User: What surface does this 92-residue minibinder cover on its target, the antitoxin Xre/MbcA/ParS-like toxin-binding domain-containing protein from the Burkholderia cepacia complex?

Target: MIAGAVRREVTRQLLMIESQRESDSLRAVRAYARKVFGSTAIADRGLQRPSVRLGGESPVTWLQHHNDPAEVYGALDAIAYGTPV

Starting binder: SLIEAFLAFVKAYYRHQKGLGVSDEELLNKAEKVLEKMKEEGVSEKELQKRVLSDPEIIKELAKELNVSPEEAKTLVKKGINFLAFMAPPNQ

The predicted pose of the binder on its target:
């Protein structure tokens, strides 16, 4: 009984930590996108659009489903530097 | 034509980045116009890039109009293509 309550609380805390990490990743990606596009509005529209590179998911949705934002940063870097997609 | 629409977009993109009087709406409208023409003609982003980068007169004219080097003009073309690819809806 006491052990079960401790497990539930530890599980709850782990879920909260993962949610915060995902939120921090999105915040960082938005900041970079704003720099790349030169506009918050353009960046926000771009991050919410589905992308073939991301399997049909938007960058926002991608970051919710994956712990590694590398594909999103790769797409933004391509715009910033003109490198191959 | 598609090439003319694309070059207008690239010029707008550069000027927007430099704060030279191009609004978000103007830039997005020009981007959408290029995407529409690409869909109408069945031309991919990679194919459009190849056509533009393989024509030295296009690059020279773009560089002259923006007052940048030909190498910088080529980089702007690549950035513009990647902007369009990022903004394109899936299944185009």
């Amino acid at each position: 009984m006491i052990a079960g309550a401790v497990r539930r609380e530890v599980t709850r805390q782990l879920l909260m930590i993962e949610s915060q990490r995902e939120s921090d990743s999105l915040r960082a990606v938005r900041a970079y996108a704003r720099k790349v596009f030169g506009s918050t509005a353009i960046a926000d529209r771009g991050l919410q659009r589905p992308s073939v590179r991301l399997g049909g998911e938007s960058p926002v949705t991608w970051l919710q489903h994956h712990n590694d934002p590398a594909e999103v940063y790769g797409a933004l870097d391509a715009i910033a530097y003109g490198t191959p997609v | 034509s598609l090439i003319e629409a694309f070059l207008a977009f690239v010029k707008a993109y550069y000027r927007h980045q430099k704060g030279l009087g191009v609004s978000d709406e103007e830039l997005l409208n020009k981007a959408e116009k290029v995407l529409e023409k690409m869909k109408e003609e069945g031309v991919s982003e990679k194919e459009l890039q190849k056509r533009v980068l393989s024509d030295p007169e296009i690059i020279k004219e773009l560089a002259k109009e923006l007052n940048v080097s030909p190498e910088e003009a080529k980089t702007l073309v690549k950035k513009g293509i990647n902007f369009l690819a990022f903004m394109a809806p899936p299944n185009q």

Advisor: It covers a largely hydrophobic patch around the target's helical residues Phe37, Ile42 and Ile79, plus neighboring loops, mainly using its own first, second and fifth helices. All structures and outcomes here are computed predictions, untested by experiment.

User: The binder's Phe83, in helix 5, rests against target Phe37 and Ile42. Is the F83A mutant worth synthesizing for tighter binding?

Advisor: No, it is predicted to bind worse. Alanine only grazes target Ile79. Binder Tyr13 gains a hydrogen bond to target Val36's backbone, but binder Met87 and Pro90 lose contacts, suggesting the ring also helps seat its neighbors.

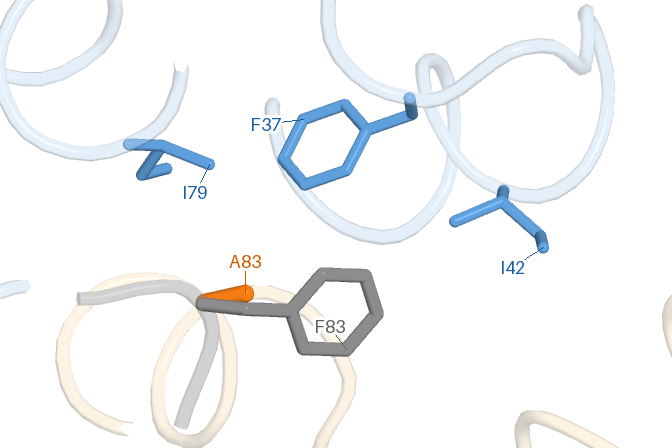
F83A beside target Phe37, Ile42 and Ile79, with the old side chain gray, the new one orange and target residues blue. Here and below, any dashes link polar atoms that lie close in one sampled model; the description keeps to bonds found in a majority of the models.

User: Binder Met87, in helix 5, touches target Phe37 and Gly46, and its backbone hydrogen-bonds to Arg49. Rate M87F.

Advisor: Beneficial, by prediction, so this mutant becomes the current lead. Phenylalanine keeps those contacts and adds packing against target Ile42, Arg45 and Arg49. A broad, rigid ring probably fills the space over the tiny glycine better than methionine.

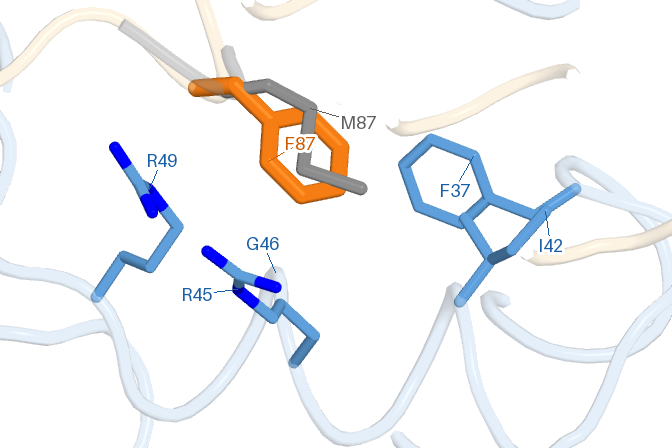
M87F among target Phe37, Ile42, Arg45, Gly46 and Arg49.

User: Binder Lys79, in helix 5, hydrogen-bonds to target Ala80's backbone and lies against Ala80 and Tyr81. Does K79E cost us anything?

Advisor: Yes, predicted binding drops. Glutamate only skims that stretch, and binder Gln17 loses its bond to target Phe37. Unlike lysine, glutamate cannot donate a hydrogen bond to a backbone carbonyl, which may explain the loss.

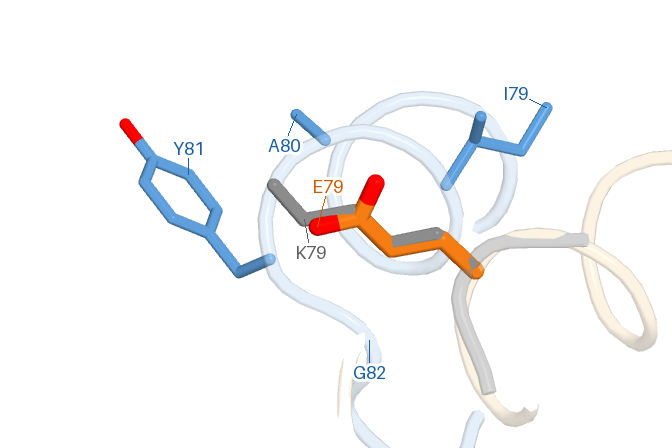
K79E near target Ile79, Ala80, Tyr81 and Gly82.

User: Binder Gln17, in helix 1, hydrogen-bonds to the backbone of target Val36 and Phe37. Is Q17M worth making?

Advisor: No, weaker binding is expected. Methionine finds no lasting contact, presumably because exposed backbone needs a polar partner such as glutamine's amide.

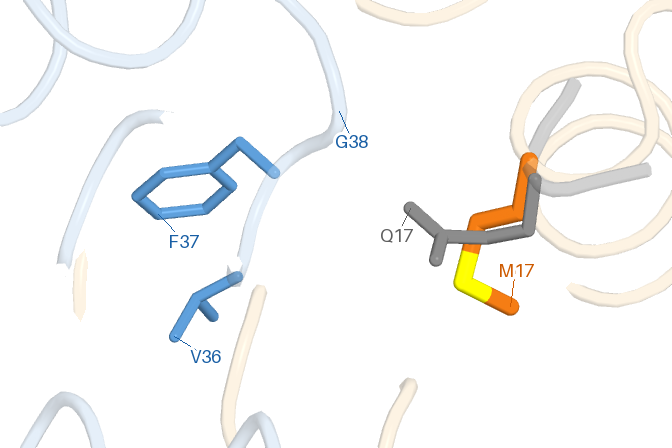
Q17M beside target Val36, Phe37 and Gly38.

User: Binder Asp24, in helix 2, hydrogen-bonds to target Ser39 and touches Ile42. How does D24N rate?

Advisor: Harmful, according to the prediction. Asparagine keeps both contacts, so they don't explain the result. Perhaps a charged carboxylate is the better partner for the serine.

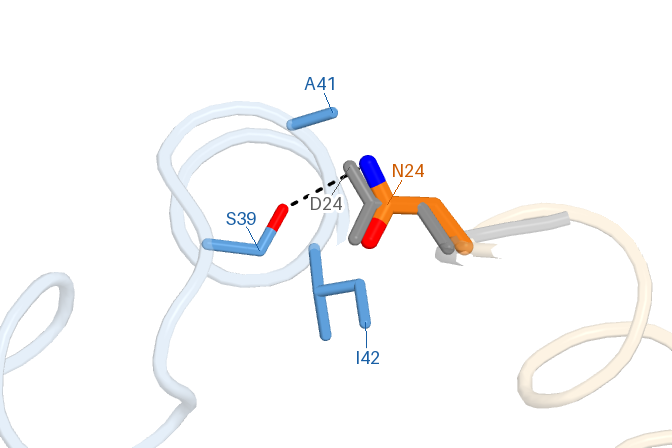
D24N with target Ser39, Ala41 and Ile42.

User: Binder Leu28, in helix 2, leans on target Ile42. Is there a cost to L28F?

Advisor: Yes, modelled binding weakens. The ring meets target Arg45 instead of Ile42, while binder Tyr13 gains a bond to target Val36's backbone. Leucine's shape may simply fit better.

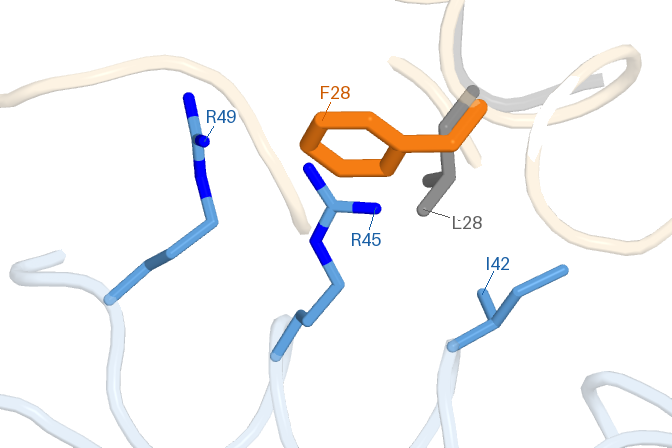
L28F near target Ile42, Arg45 and Arg49.

User: Is L28V, putting a smaller side chain at that Ile42 contact, worth synthesizing?

Advisor: No, it is predicted to bind far worse. Valine touches target Ile42 and Arg45, and binder His16 reaches target Gly38, so the contacts offer little explanation. Valine's branching near the backbone may suit the helix poorly.

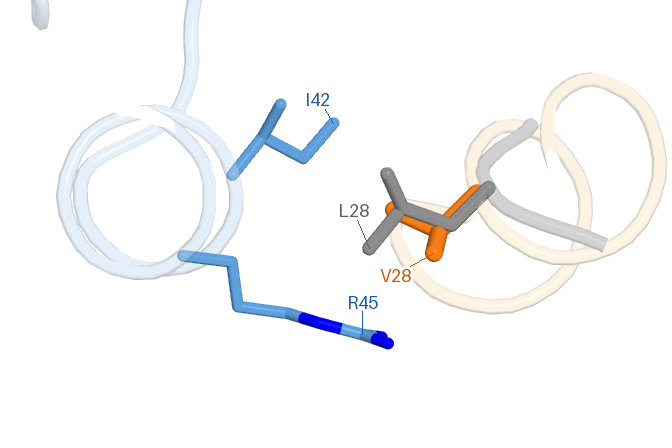
L28V beside target Ile42 and Arg45.

User: Binder Ala8, in helix 1, has no persistent contact with the target. Rate A8S.

Advisor: Neutral in the prediction, and the current lead stays. Serine makes no lasting contact either, so the position probably matters little to the interface.

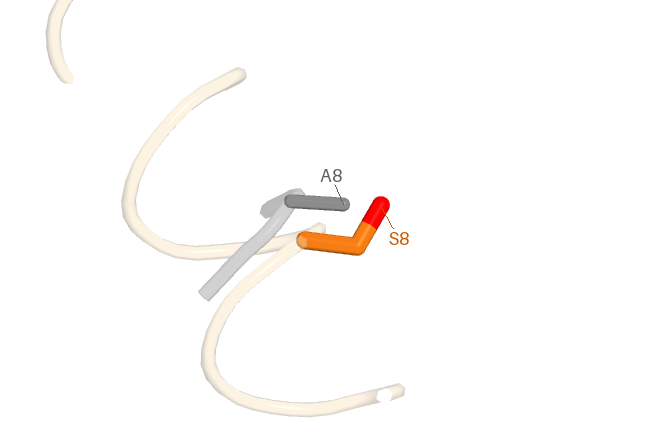
A8S, with no target residue close enough to draw.

User: Binder Phe86, in helix 5, nestles among target Phe37, Gly46, Ala75, Leu76 and Ile79. Does F86Q cost us binding?

Advisor: Yes, the predicted loss is large. The mutant cannot be placed reliably on the target, so its contacts are unknown. A polar amide is probably a poor substitute for a ring in this greasy pocket.

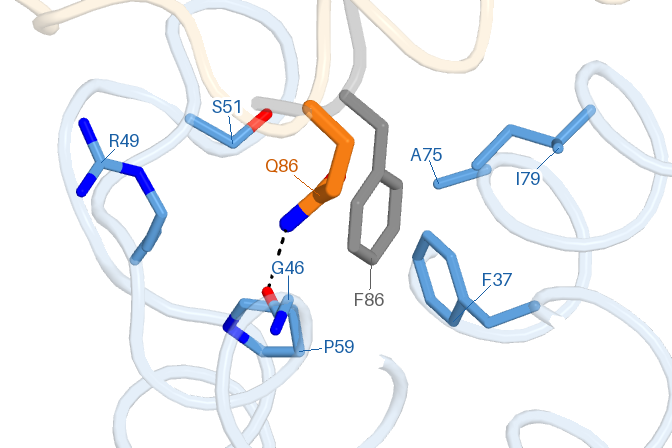
F86Q with target residues including Phe37, Gly46, Ala75 and Ile79.

User: Back at binder Leu28, against target Ile42, is L28E worth making?

Advisor: No, it is expected to bind worse. Glutamate still touches target Ile42 and forms a salt bridge with Arg45. Other contacts shuffle: binder Tyr13 and His16 gain some, Gln17 loses its bond to target Phe37, and binder Asp24 shifts its packing from target Ile42 to Ser39. The charge pair apparently cannot replace leucine's fit.

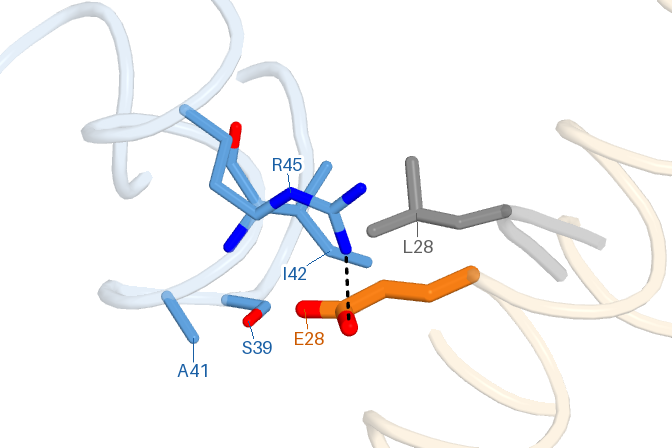
L28E near target Ser39, Ala41, Ile42 and Arg45.

User: Rate F86R, replacing the binder ring that sits between target Phe37, Leu76 and Ile79.

Advisor: Very harmful, the prediction says, and no trustworthy bound arrangement emerges. As with glutamine, burying a polar group in this hydrophobic pocket is probably costly.

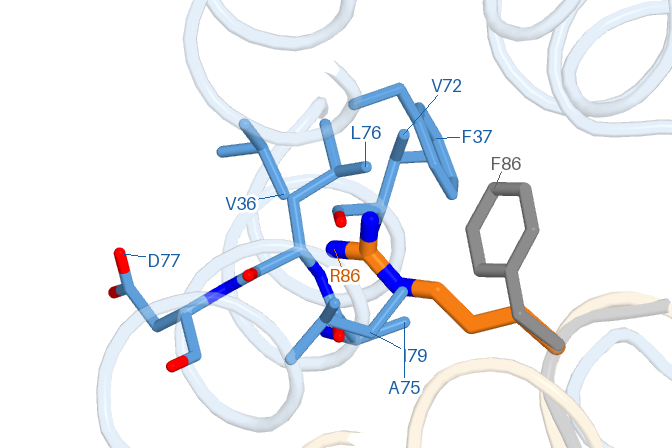
F86R laid onto the earlier design's pose, near target Phe37, Ala75, Leu76, Asp77 and Ile79.

User: Binder Phe83 covers target Phe37 and Ile42. Do we lose anything with F83K?

Advisor: Yes, computed binding falls sharply, leaving no dependable placement. Lysine likely brings an unpaired charge onto a nonpolar surface while removing the ring's packing.

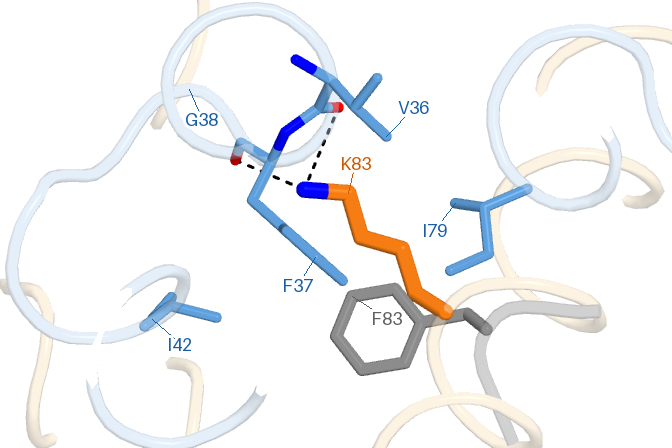
F83K among target Val36, Phe37, Gly38, Ile42 and Ile79.

User: Binder His16, in helix 1, only brushes target Phe37, Gly38, Ser39 and Ile42. Is H16F worth synthesizing?

Advisor: Probably not; predicted binding looks unchanged, so histidine stays. Phenylalanine settles against target Gly38, Ser39 and Ile42, but binder Gln17 loses its bond to target Phe37. The effects may cancel.

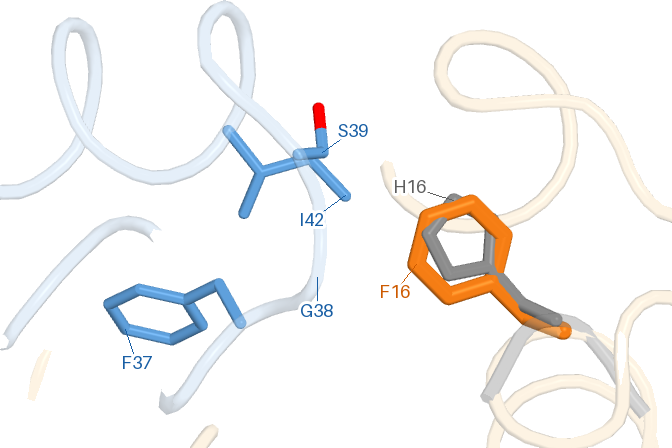
H16F beside target Phe37, Gly38, Ser39 and Ile42.

User: How would you rate F83L, which keeps a hydrophobic binder residue facing target Phe37 and Ile42?

Advisor: Strongly harmful in the prediction, with the complex too uncertain to read contacts from. Since alanine and lysine also lose, the site seems to need the ring's size and flat shape. Why leucine fares worse than alanine is unclear.

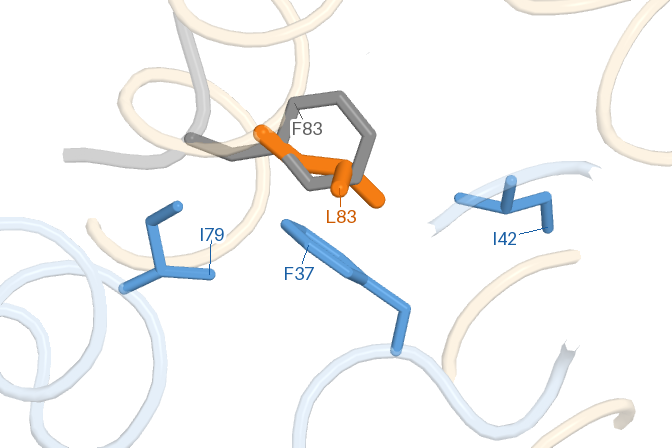
F83L with target Phe37, Ile42 and Ile79.

User: Binder Asp24 bonds to target Ser39 and touches Ile42. Does D24S carry a cost?

Advisor: Yes, predicted binding declines, although serine keeps both contacts. Binder Tyr13 and His16 gain contacts, while Gln17 loses its bond to target Phe37. Both neutral replacements lose, suggesting that aspartate's charge matters.

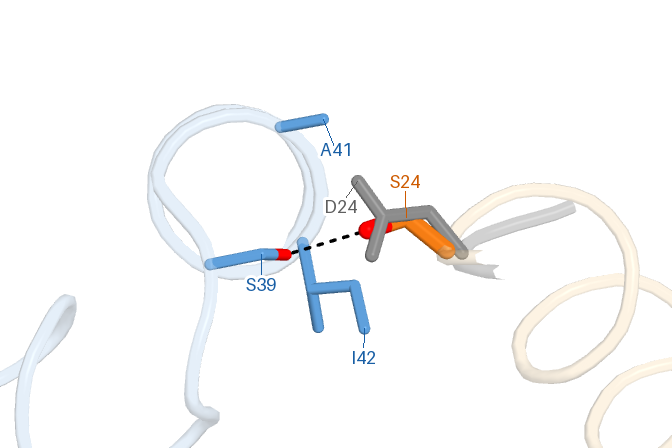
D24S near target Ser39, Ala41 and Ile42.

User: Binder Tyr13, in helix 1, hardly reaches target Val36 and Ile79. Is Y13W worth making?

Advisor: Yes, tighter binding is predicted, and the swap joins M87F in the current lead. Tryptophan presses against target Ile79. Its larger ring plausibly covers enough hydrophobic surface to outweigh binder Gln17 losing its bond to target Phe37.

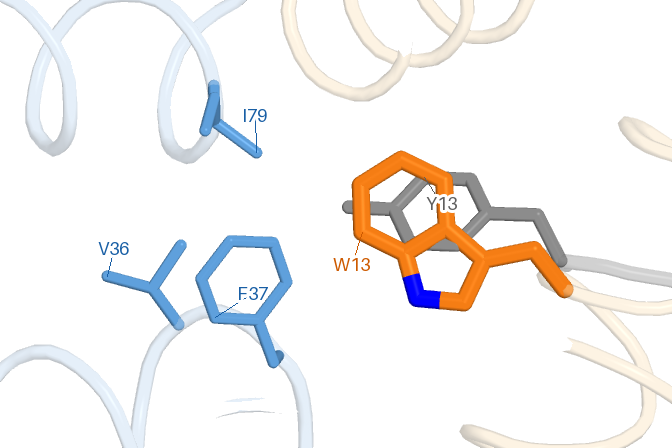
Y13W beside target Val36, Phe37 and Ile79.

User: Binder Ala88, in the loop after helix 5, grazes target Pro50, Ser51 and Val52. Rate A88Q.

Advisor: Beneficial, as modelled, so the current lead takes it on. Glutamine touches the same residues just as lightly, leaving the gain unexplained by contacts.

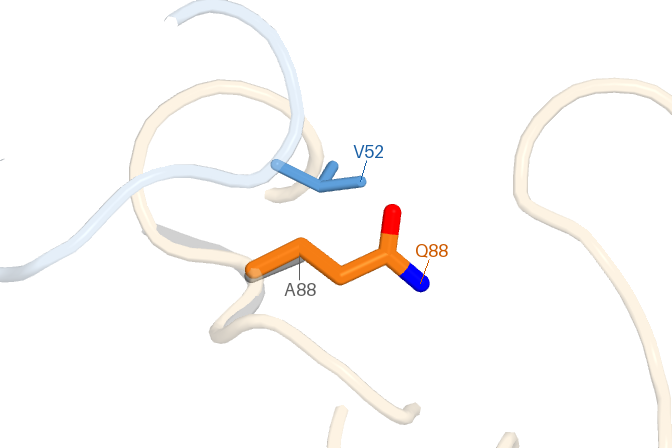
A88Q next to target Val52.

User: Binder Gln88 now skims that same target loop. Does Q88V cost anything?

Advisor: Yes, a great deal of predicted binding. Valine rests against target Val52 and makes a backbone-to-backbone hydrogen bond with it, so contacts don't account for the loss. Its branching may restrict the binder's loop in ways alanine and glutamine do not.

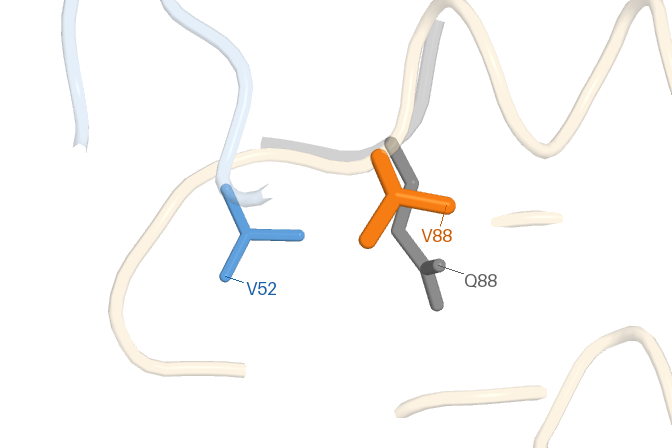
Q88V next to target Val52.

User: Binder Pro89, in the same loop, lightly touches target Arg49, Pro50 and Val52. Is P89T worth synthesizing?

Advisor: Yes, it is expected to bind better and becomes the current lead. Threonine's own contacts remain faint, but binder Pro90 now packs against target Val52. Removing proline's constraint may let the loop settle closer.

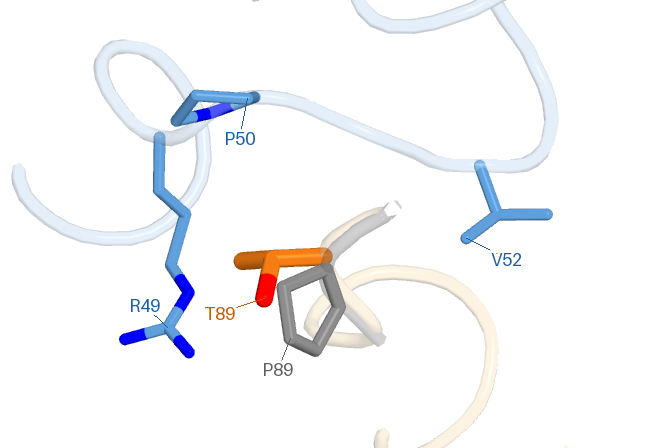
P89T near target Arg49, Pro50 and Val52.

User: Which design is best overall?

Advisor: The mutant combining Y13W, M87F, A88Q and P89T. It is predicted to bind far better than the start, with a confidently modelled interface.

Final binder: SLIEAFLAFVKAWYRHQKGLGVSDEELLNKAEKVLEKMKEEGVSEKELQKRVLSDPEIIKELAKELNVSPEEAKTLVKKGINFLAFFQTPNQ

In this complex, binder Trp13 also hydrogen-bonds to target Phe37's backbone, and binder Glu32 forms a salt bridge with target Arg49. Binder Gln88 now packs against target Val52 and pairs with its backbone.

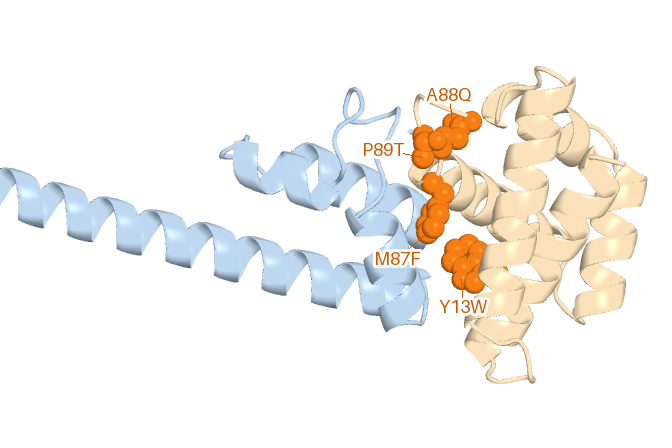
The whole final complex, target pale blue and binder pale orange, with side chains that differ from the start as orange spheres.

User: What does this target want from a binder?

Advisor: The predictions favor an aromatic core: binder Phe83, Phe86 and Phe87 around target Phe37, with binder Trp13 against target Ile79. Around it, they favor leucine at binder position 28, aspartate at 24 facing target Ser39, and hydrogen-bond donors, binder Gln17 and Lys79, for the target's backbone. In the binder's loop they prefer Gln88 and Thr89, for less certain reasons.

They argue against smaller or charged side chains at binder position 83, polar ones at 86, valine at 28 or 88, and giving up the donors or the aspartate. Extra contacts alone, even a salt bridge, do not ensure better predicted binding.